User: How can a small helical binder grip a site where long, charged side chains mingle with exposed backbone and scattered hydrophobic groups? Polar atoms buried there must give up water and find new partners. The target is the bacterial protein CsaA, and the minibinder has 81 residues.

Target: MNKAEIVYDDFAKVEMRLGKIVEVKDFTRARNPSYKVCVDFGDLGQRWSSAQIKNYSEEELLGRPVVCVVNMPPRNIAGFKSEVLVMGVPNEAGETILLQPSHDAVLGSEVF

Starting binder: SNAFSDEQLHQEPLEGGANSPNPELRKEFREILAQYEKDMEKAKSQEESEKAFDVFLEKALPLLEKAGETELLEQFKAYPQ

Backbone model:
Amino acid sequence: MNKAEIVYDDFAKVEMRLGKIVEVKDFTRARNPSYKVCVDFGDLGQRWSSAQIKNYSEEELLGRPVVCVVNMPPRNIAGFKSEVLVMGVPNEAGETILLQPSHDAVLGSEVF
Amino acid sequence: SNAFSDEQLHQEPLEGGANSPNPELRKEFREILAQYEKDMEKAKSQEESEKAFDVFLEKALPLLEKAGETELLEQFKAYPQ
Repeated sequence: MNKAEIVYDDFAKVEMRLGKIVEVKDFTRARNPSYKVCVDFGDLGQRWSSAQIKNYSEEELLGRPVVCVVNMPPRNIAGFKSEVLVMGVPNEAGETILLQPSHDAVLGSEVF
Repeated sequence: SNAFSDEQLHQEPLEGGANSPNPELRKEFREILAQYEKDMEKAKSQEESEKAFDVFLEKALPLLEKAGETELLEQFKAYPQ
């Protein structure tokens, strides 16, 4: 393990929620090939993010459940405000593979 | 690296050596960058924040060209309009 041990209260400070991608745009101003995605959290509203996920097509992304960190300050990327962090893990080629539940889950629910 | 960070906009705009060939243009670039950062903080929509970047590029690109800052200029030219 590369990080120091934490307690439950440290984990609980990070708010992660299930969202669904409802809009996908090319982010041509980003330094690396990226999309802008709009993530719907249901009653909690919609927020934008950018991610290096061009390994997915727009068709694969639309409607996809995603896990996001929602309680960090926005990042400004070439004038775009990226409001949430879309969570992923790398494959063997180093591409981002998006985290999602394996079964249907409640939109906007918090990850525990 | 994750693409969520815009390190090019937040890196020191010109190398800070005492012998910079255009110190007055370096100061002007810092002022343009500082104004961009204020505009981003005030922006109330994605449209406003993206326009703030457009204004920054309109001012910054000619200045970097005059200063002979070719490495920075090429980095910013990689941003499409």

Reply: The starting binder sets its second and third helices against the target's Ala78 to Lys81 stretch and nearby Arg29, while its N-terminal end reaches target Gln52, Arg75 and Leu85. Every structure and every effect on binding described here is computed rather than measured. Each design is compared with the incumbent, the best one so far.

User: Binder Tyr36, in the second helix, grazes target Gly79. What does Y36F do?

Reply: Predicted binding is essentially unchanged, so the starting design remains the incumbent. The pose shifts, with Phe36 brushing target Asn76 and binder Phe4 meeting target Met87. The hydroxyl seems to contribute little in this setting.

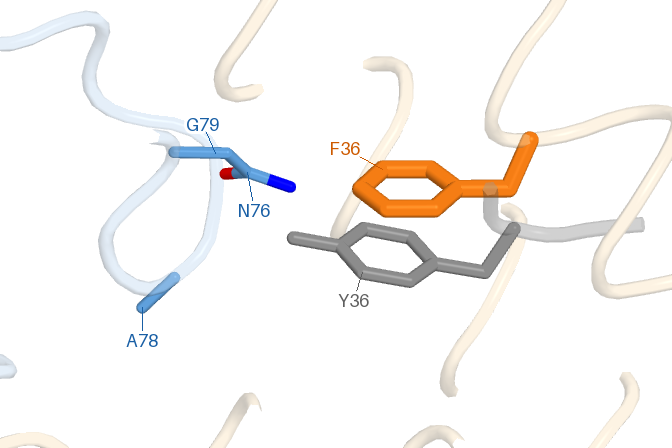
Y36F is shown near target Asn76, Ala78 and Gly79, with the old side chain gray, the new one orange and target residues blue. Only one of the repeated predictions is pictured each time, with dashes for its possible hydrogen bonds; the description keeps to bonds found in a majority of the models.

User: What about A78L, at a binder loop position with no lasting target contact?

Reply: It ranks about level and is not kept. Leucine finds no steady partner either, so its extra hydrophobic surface apparently goes unused.

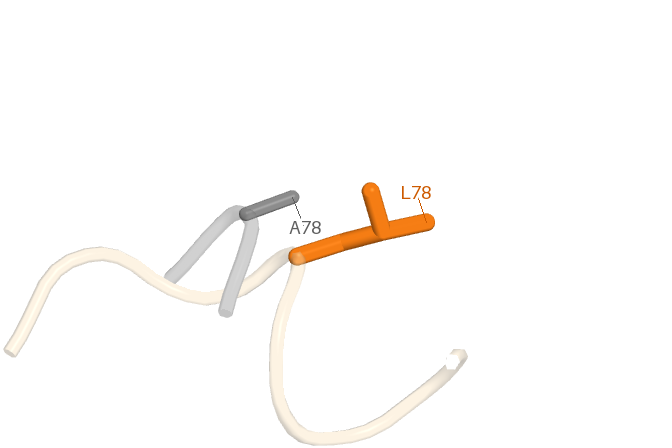
A78L is shown with no target residue close enough to draw.

User: Binder Glu50, in the third helix, forms a salt bridge with target Lys36 and backbone hydrogen bonds with Arg29 and Gly79. How does E50N fare?

Reply: It is predicted to bind more weakly, and it cannot be placed reliably on the target. Asparagine is shorter and neutral, so losing the charge pair with Lys36 is a plausible cause.

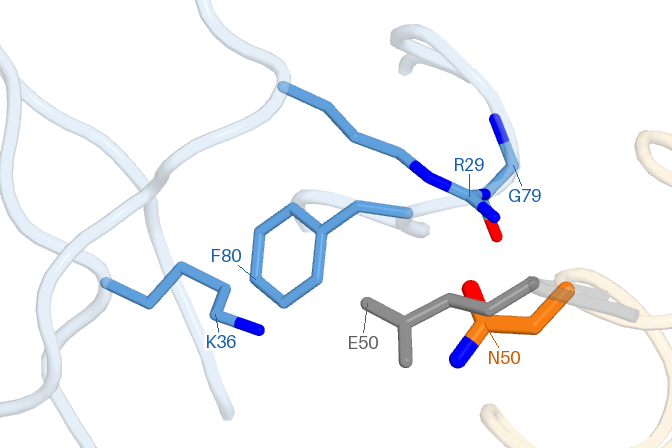
E50N appears with target Arg29, Lys36, Gly79 and Phe80.

User: Suppose E50S comes with Q8Y and Q46W. Binder Gln8 skims target Arg31, while Gln46 lies against target Phe80 and Lys81, hydrogen bonding to the latter's backbone.

Reply: This design ranks lower, with no dependable binding arrangement. Serine cannot replace the salt bridge, and tryptophan may crowd a snug polar contact, but the effects cannot be separated.

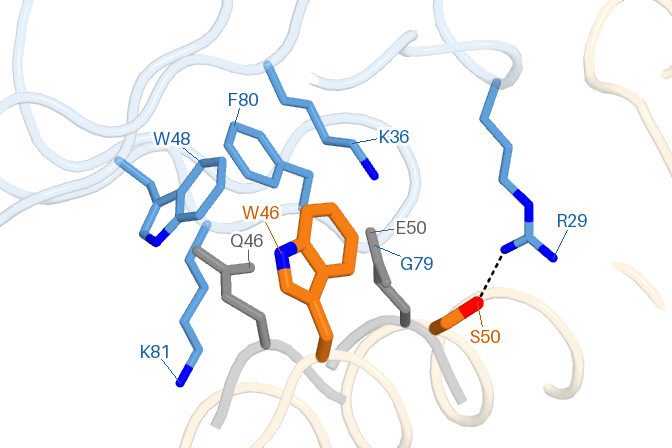
Q46W and E50S are drawn near target Lys36, Trp48, Phe80 and Lys81.

User: And M40V with F53D? Binder Met40, in the second helix, rests on target Asn76, Gly79 and Lys81, and Phe53, in the third, on target Arg29, Ala78 and Gly79.

Reply: The pair comes out behind in the prediction, and its placement is uncertain. Valine lacks methionine's reach, and aspartate puts a charge where a broad ring lay. Either could undo the packing around Gly79.

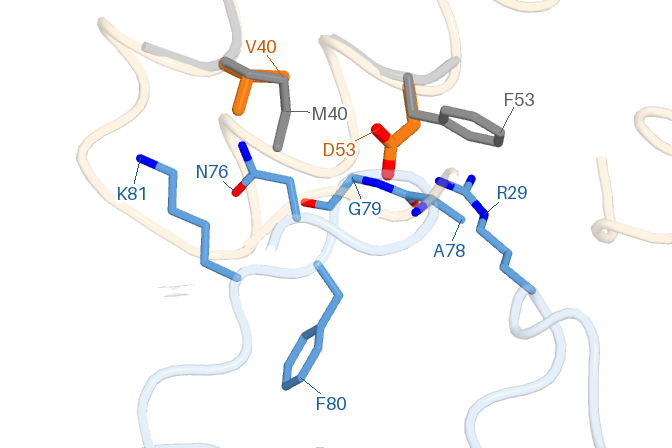
M40V and F53D are overlaid on the earlier pose beside target Arg29, Gly79 and Lys81.

User: What if M40Q accompanies S49E? Binder Ser49 hydrogen bonds to the backbone of target Gly79 and touches Lys81.

Reply: Predicted binding is reduced, and no trustworthy pose emerges. Despite the nearby lysine, glutamate may be too large for serine's place, though the more polar residue at 40 could also be responsible.

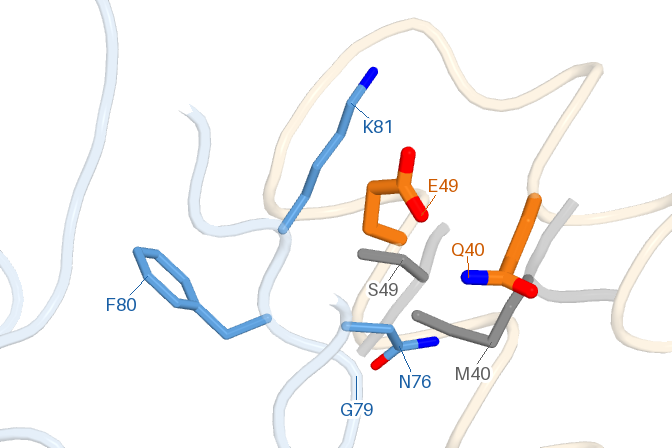
M40Q and S49E are shown with target Asn76, Gly79, Phe80 and Lys81.

User: Binder Phe4, in the first helix, leans on target Leu85. What happens with F4Y plus F53L?

Reply: That makes a poorer predicted binder, whose contacts are unresolved. The added hydroxyl may be costly to bury, or leucine may cover less of the target than the Phe53 ring does.

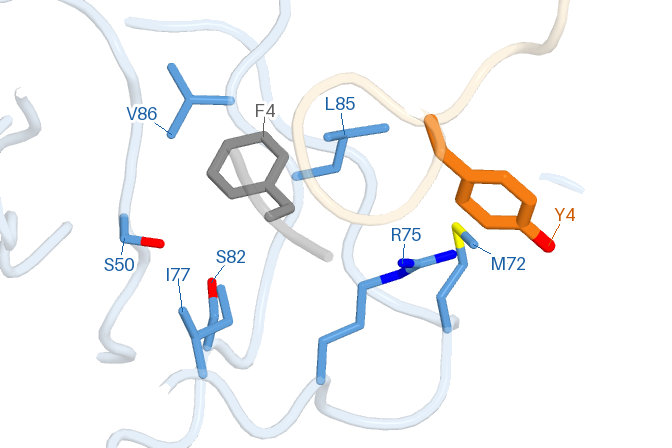
F4Y is superimposed on the earlier pose near target Met72, Arg75, Ile77 and Leu85.

User: Take F53L with A3L and D54Q instead. Binder Ala3, in the opening loop, just reaches target Asn32, and Asp54 forms a salt bridge with target Arg29.

Reply: It ranks below the incumbent and has no well-defined pose. Both the ring and the charge beside Arg29 are removed, which may loosen the hold on it, but no substitution is isolated.

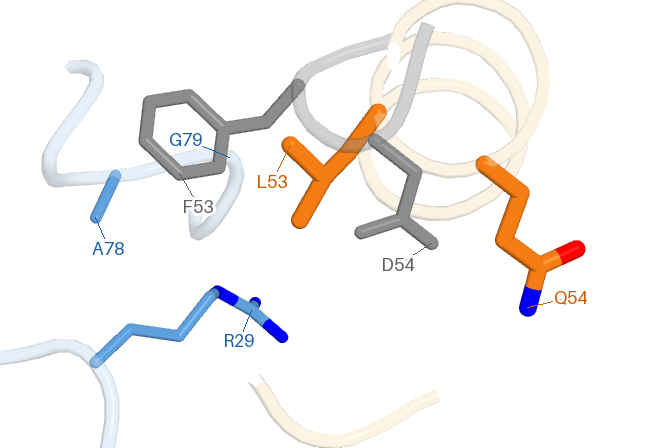
F53L and D54Q appear beside target Arg29, Ala78 and Gly79.

User: How about E7G with F53V? Binder Glu7 has only a glancing contact with target Arg31.

Reply: Weaker binding is predicted, again without a credible placement. Glycine can destabilize a helix, and valine is a small stand-in for phenylalanine, so both are suspects.

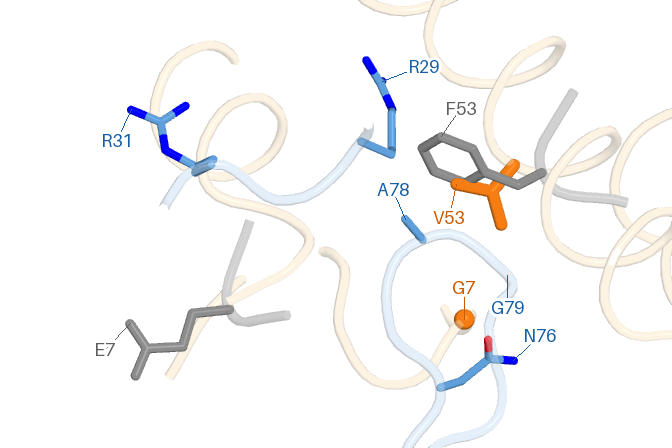
E7G and F53V are drawn with target Arg29, Arg31, Ala78 and Gly79.

User: What do A3S and Q8W do, given that the old residues only brush target Asn32 and Arg31, respectively?

Reply: The prediction hardly moves, and neither is retained. Ser3 has no stable contact, and Trp8 still only skims Arg31, so neither seems to add a useful interaction.

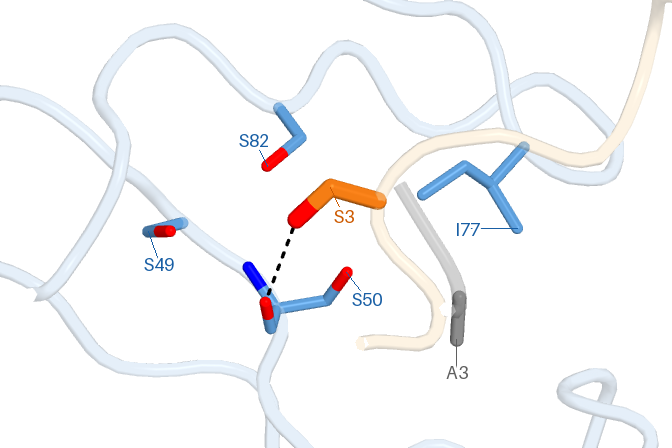
A3S is shown near target Ser50, Ile77 and Ser82, with the old binder laid onto the new pose.

User: And D54N alone, at the binder aspartate paired with target Arg29?

Reply: It ranks about the same, and the incumbent stands. Asn54 hydrogen bonds to Arg29 in a shifted pose, while the hydrogen bonds from binder Ser49 to target Gly79 and from binder Glu50 to Arg29 disappear. A neutral polar partner appears adequate here.

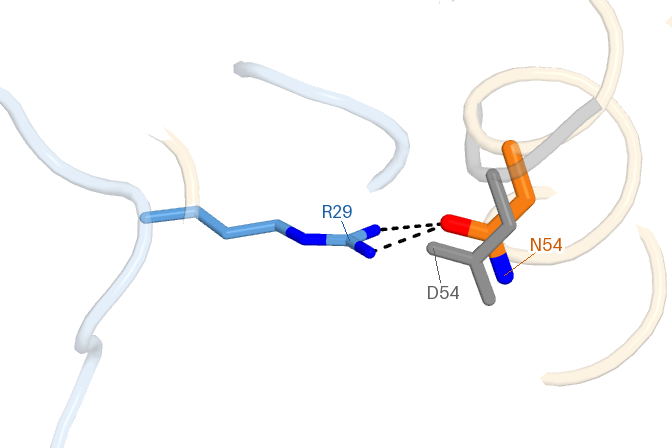
D54N is pictured with target Arg29.

User: What does S49K do to the binder serine beside target Gly79 and Lys81?

Reply: It reduces predicted binding and leaves the pose undetermined. Since the design containing glutamate here also falls behind, size is a likelier explanation than the sign of the charge.

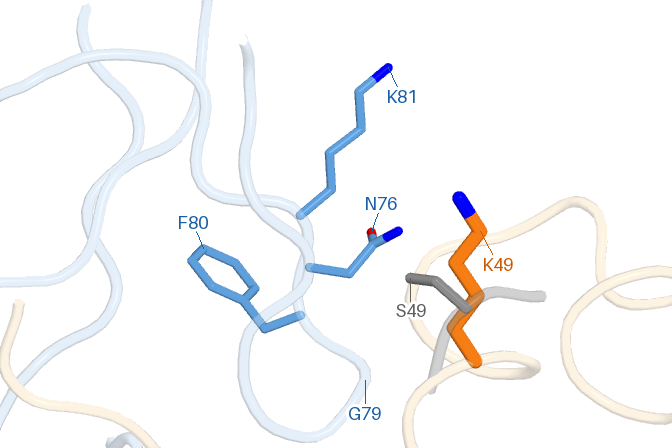
S49K appears among target Asn76, Gly79, Phe80 and Lys81.

User: Consider E50Q with F53M, at the binder residues facing target Lys36 and Arg29 and sharing Gly79.

Reply: This is a poorer predicted binder, with no convincing fit to inspect. Glutamine keeps the length without the charge, and methionine the hydrophobicity without the ring. Either missing feature could matter.

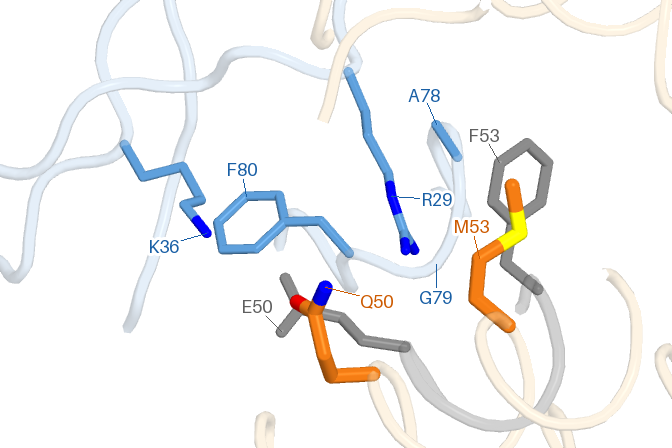
E50Q and F53M are shown by target Arg29, Lys36 and Gly79.

User: In the binder's first helix, Ser5 hydrogen bonds to target Arg75, and Pro13 has no regular partner. What comes of S5E with P13M?

Reply: The design is predicted to bind more tightly and becomes the incumbent. Glu5 only grazes target Asn32, and Met13 target Arg31, which explains little. The pose shifts, however: binder Asn2 and Asp6 gain hydrogen bonds to target Gln52 and Asn32, binder Glu7 settles against target Arg75, and binder Glu50 loses its backbone bond to target Arg29. Replacing a helix-disrupting proline may let this segment reseat, though either substitution could contribute.

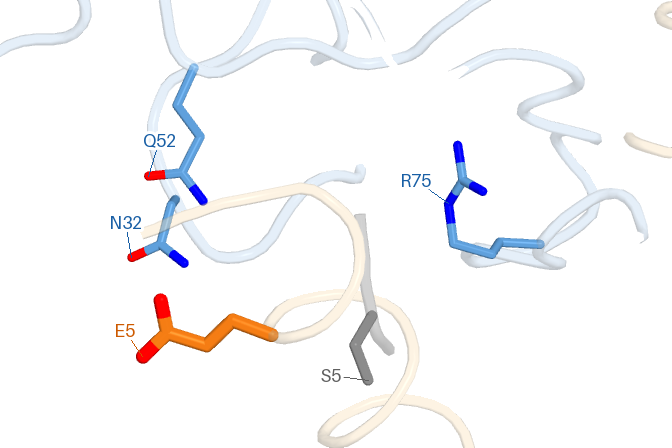
S5E is drawn with target Asn32, Gln52 and Arg75.

User: Binder Ala3 now lightly touches target Arg75 and Leu85. What about A3D?

Reply: It comes out far ahead in the prediction and is carried forward. Asp3 forms a salt bridge with target Arg75, hydrogen bonds to Ser50 and Ser82, and nestles against Ile77. Nearby, binder Asn2 meets target Leu85, while binder Asp6 and Glu7 bond to the backbones of target Arg31 and Asn76. A short carboxylate probably suits this cluster of hydroxyls and positive charge. Serine and leucine lack that charge, although they appear in an earlier background and alongside other substitutions.

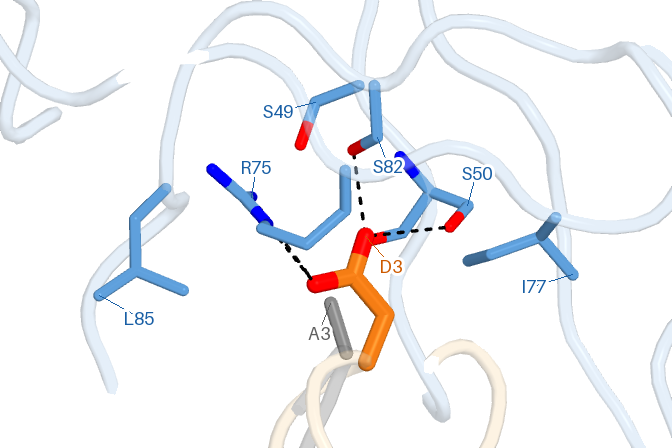
A3D is shown among target Ser50, Arg75, Ile77 and Ser82.

User: How do E7T, L57E and A78E fare together? Binder Glu7 contacts target Arg75 and Asn76, while Leu57, in the third helix, and binder Ala78 scarcely reach target Arg29 and Arg31, respectively.

Reply: Predicted binding is improved, and all three enter the incumbent. Thr7 stays against Arg75 without the bond to Asn76. Glu57 forms a salt bridge with Arg29, and Glu78 lies against that arginine and hydrogen bonds to target Thr28. Binder Ser1 and Glu5 gain contacts, while binder Tyr79 and Pro80 lose some packing. Added negative charge around Arg29 is a reasonable explanation, but credit belongs to the set.

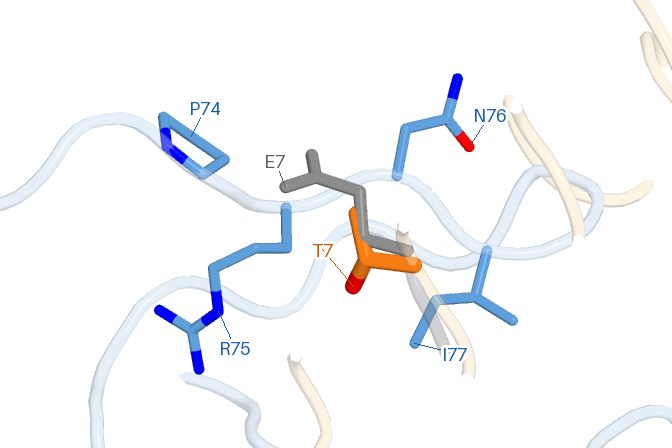
E7T appears beside target Pro74, Arg75, Asn76 and Ile77.

User: What about A43L, E50Q and F53L? Binder Ala43, in a loop, brushes target Lys81, Glu50 still pairs with target Lys36, and Phe53 covers target Arg29 and Ala78.

Reply: The design ranks far lower, and its position on the target is unreliable. The result fits the earlier losses involving positions 50 and 53, although Leu43 may add to the damage.

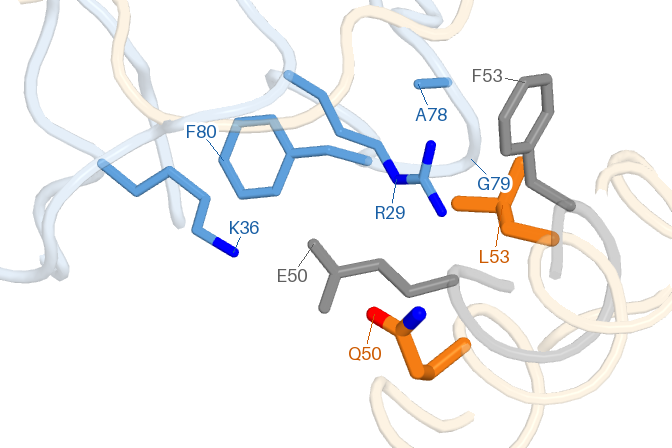
E50Q and F53L are overlaid on the earlier pose near target Arg29, Lys36 and Gly79.

User: Binder Tyr36 now hydrogen bonds to target Asn76 and the backbone of Gly79. What does Y36W do?

Reply: It is predicted to bind more weakly, so tyrosine stays. Trp36 rests on Asn76 without those bonds. Binder His10 gains a hydrogen bond to Asn76, but binder Met40, Ser49 and Glu78 lose contacts. The larger ring may disturb its neighbours, and the hydroxyl may matter more now than in the Y36F comparison, where it has no such bonds to lose.

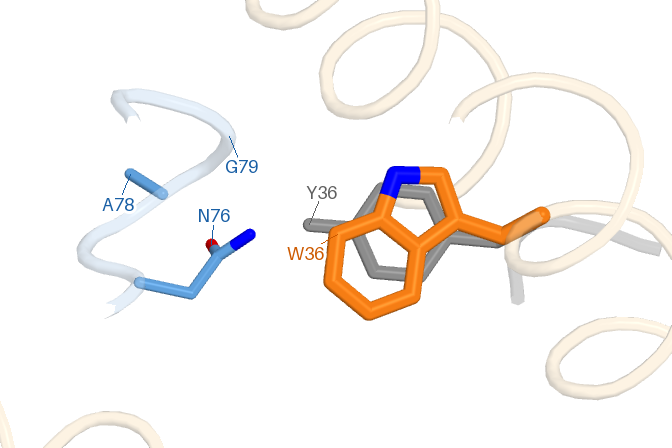
Y36W is pictured with target Asn76, Ala78 and Gly79.

User: Which design is best overall?

Reply: The one carrying A3D, S5E, E7T, P13M, L57E and A78E ranks far above the start, and its interface is predicted with confidence.

Its sequence is: SNDFEDTQLHQEMLEGGANSPNPELRKEFREILAQYEKDMEKAKSQEESEKAFDVFEEKALPLLEKAGETELLEQFKEYPQ

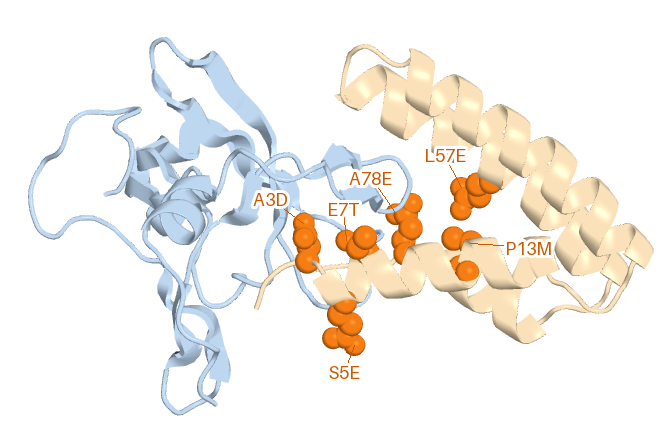
The final complex shows the target in pale blue and the binder in pale orange, with side chains that differ from the start as orange spheres.

User: What does this target want from a binder?

Reply: The predictions favor acidic side chains placed where the target's basic groups can meet them. The clearest case is binder Asp3, between target Arg75, Ser50 and Ser82. They also favor keeping binder Glu50 opposite target Lys36. Binder Glu57 and Glu78 near target Arg29 are supported only as part of a group, and position 54 tolerates neutral asparagine.

Around target Gly79, the favored binder has a small serine at 49, a hydrogen-bonding tyrosine at 36, and packing from Met40, Gln46 and Phe53, while binder Phe4 covers target Met72 and Leu85. The evidence for those last four binder residues comes from combined substitutions. The predictions argue against neutralizing Glu50, putting long charged residues at 49, enlarging Tyr36 to tryptophan or giving up the aromatic ring at 53.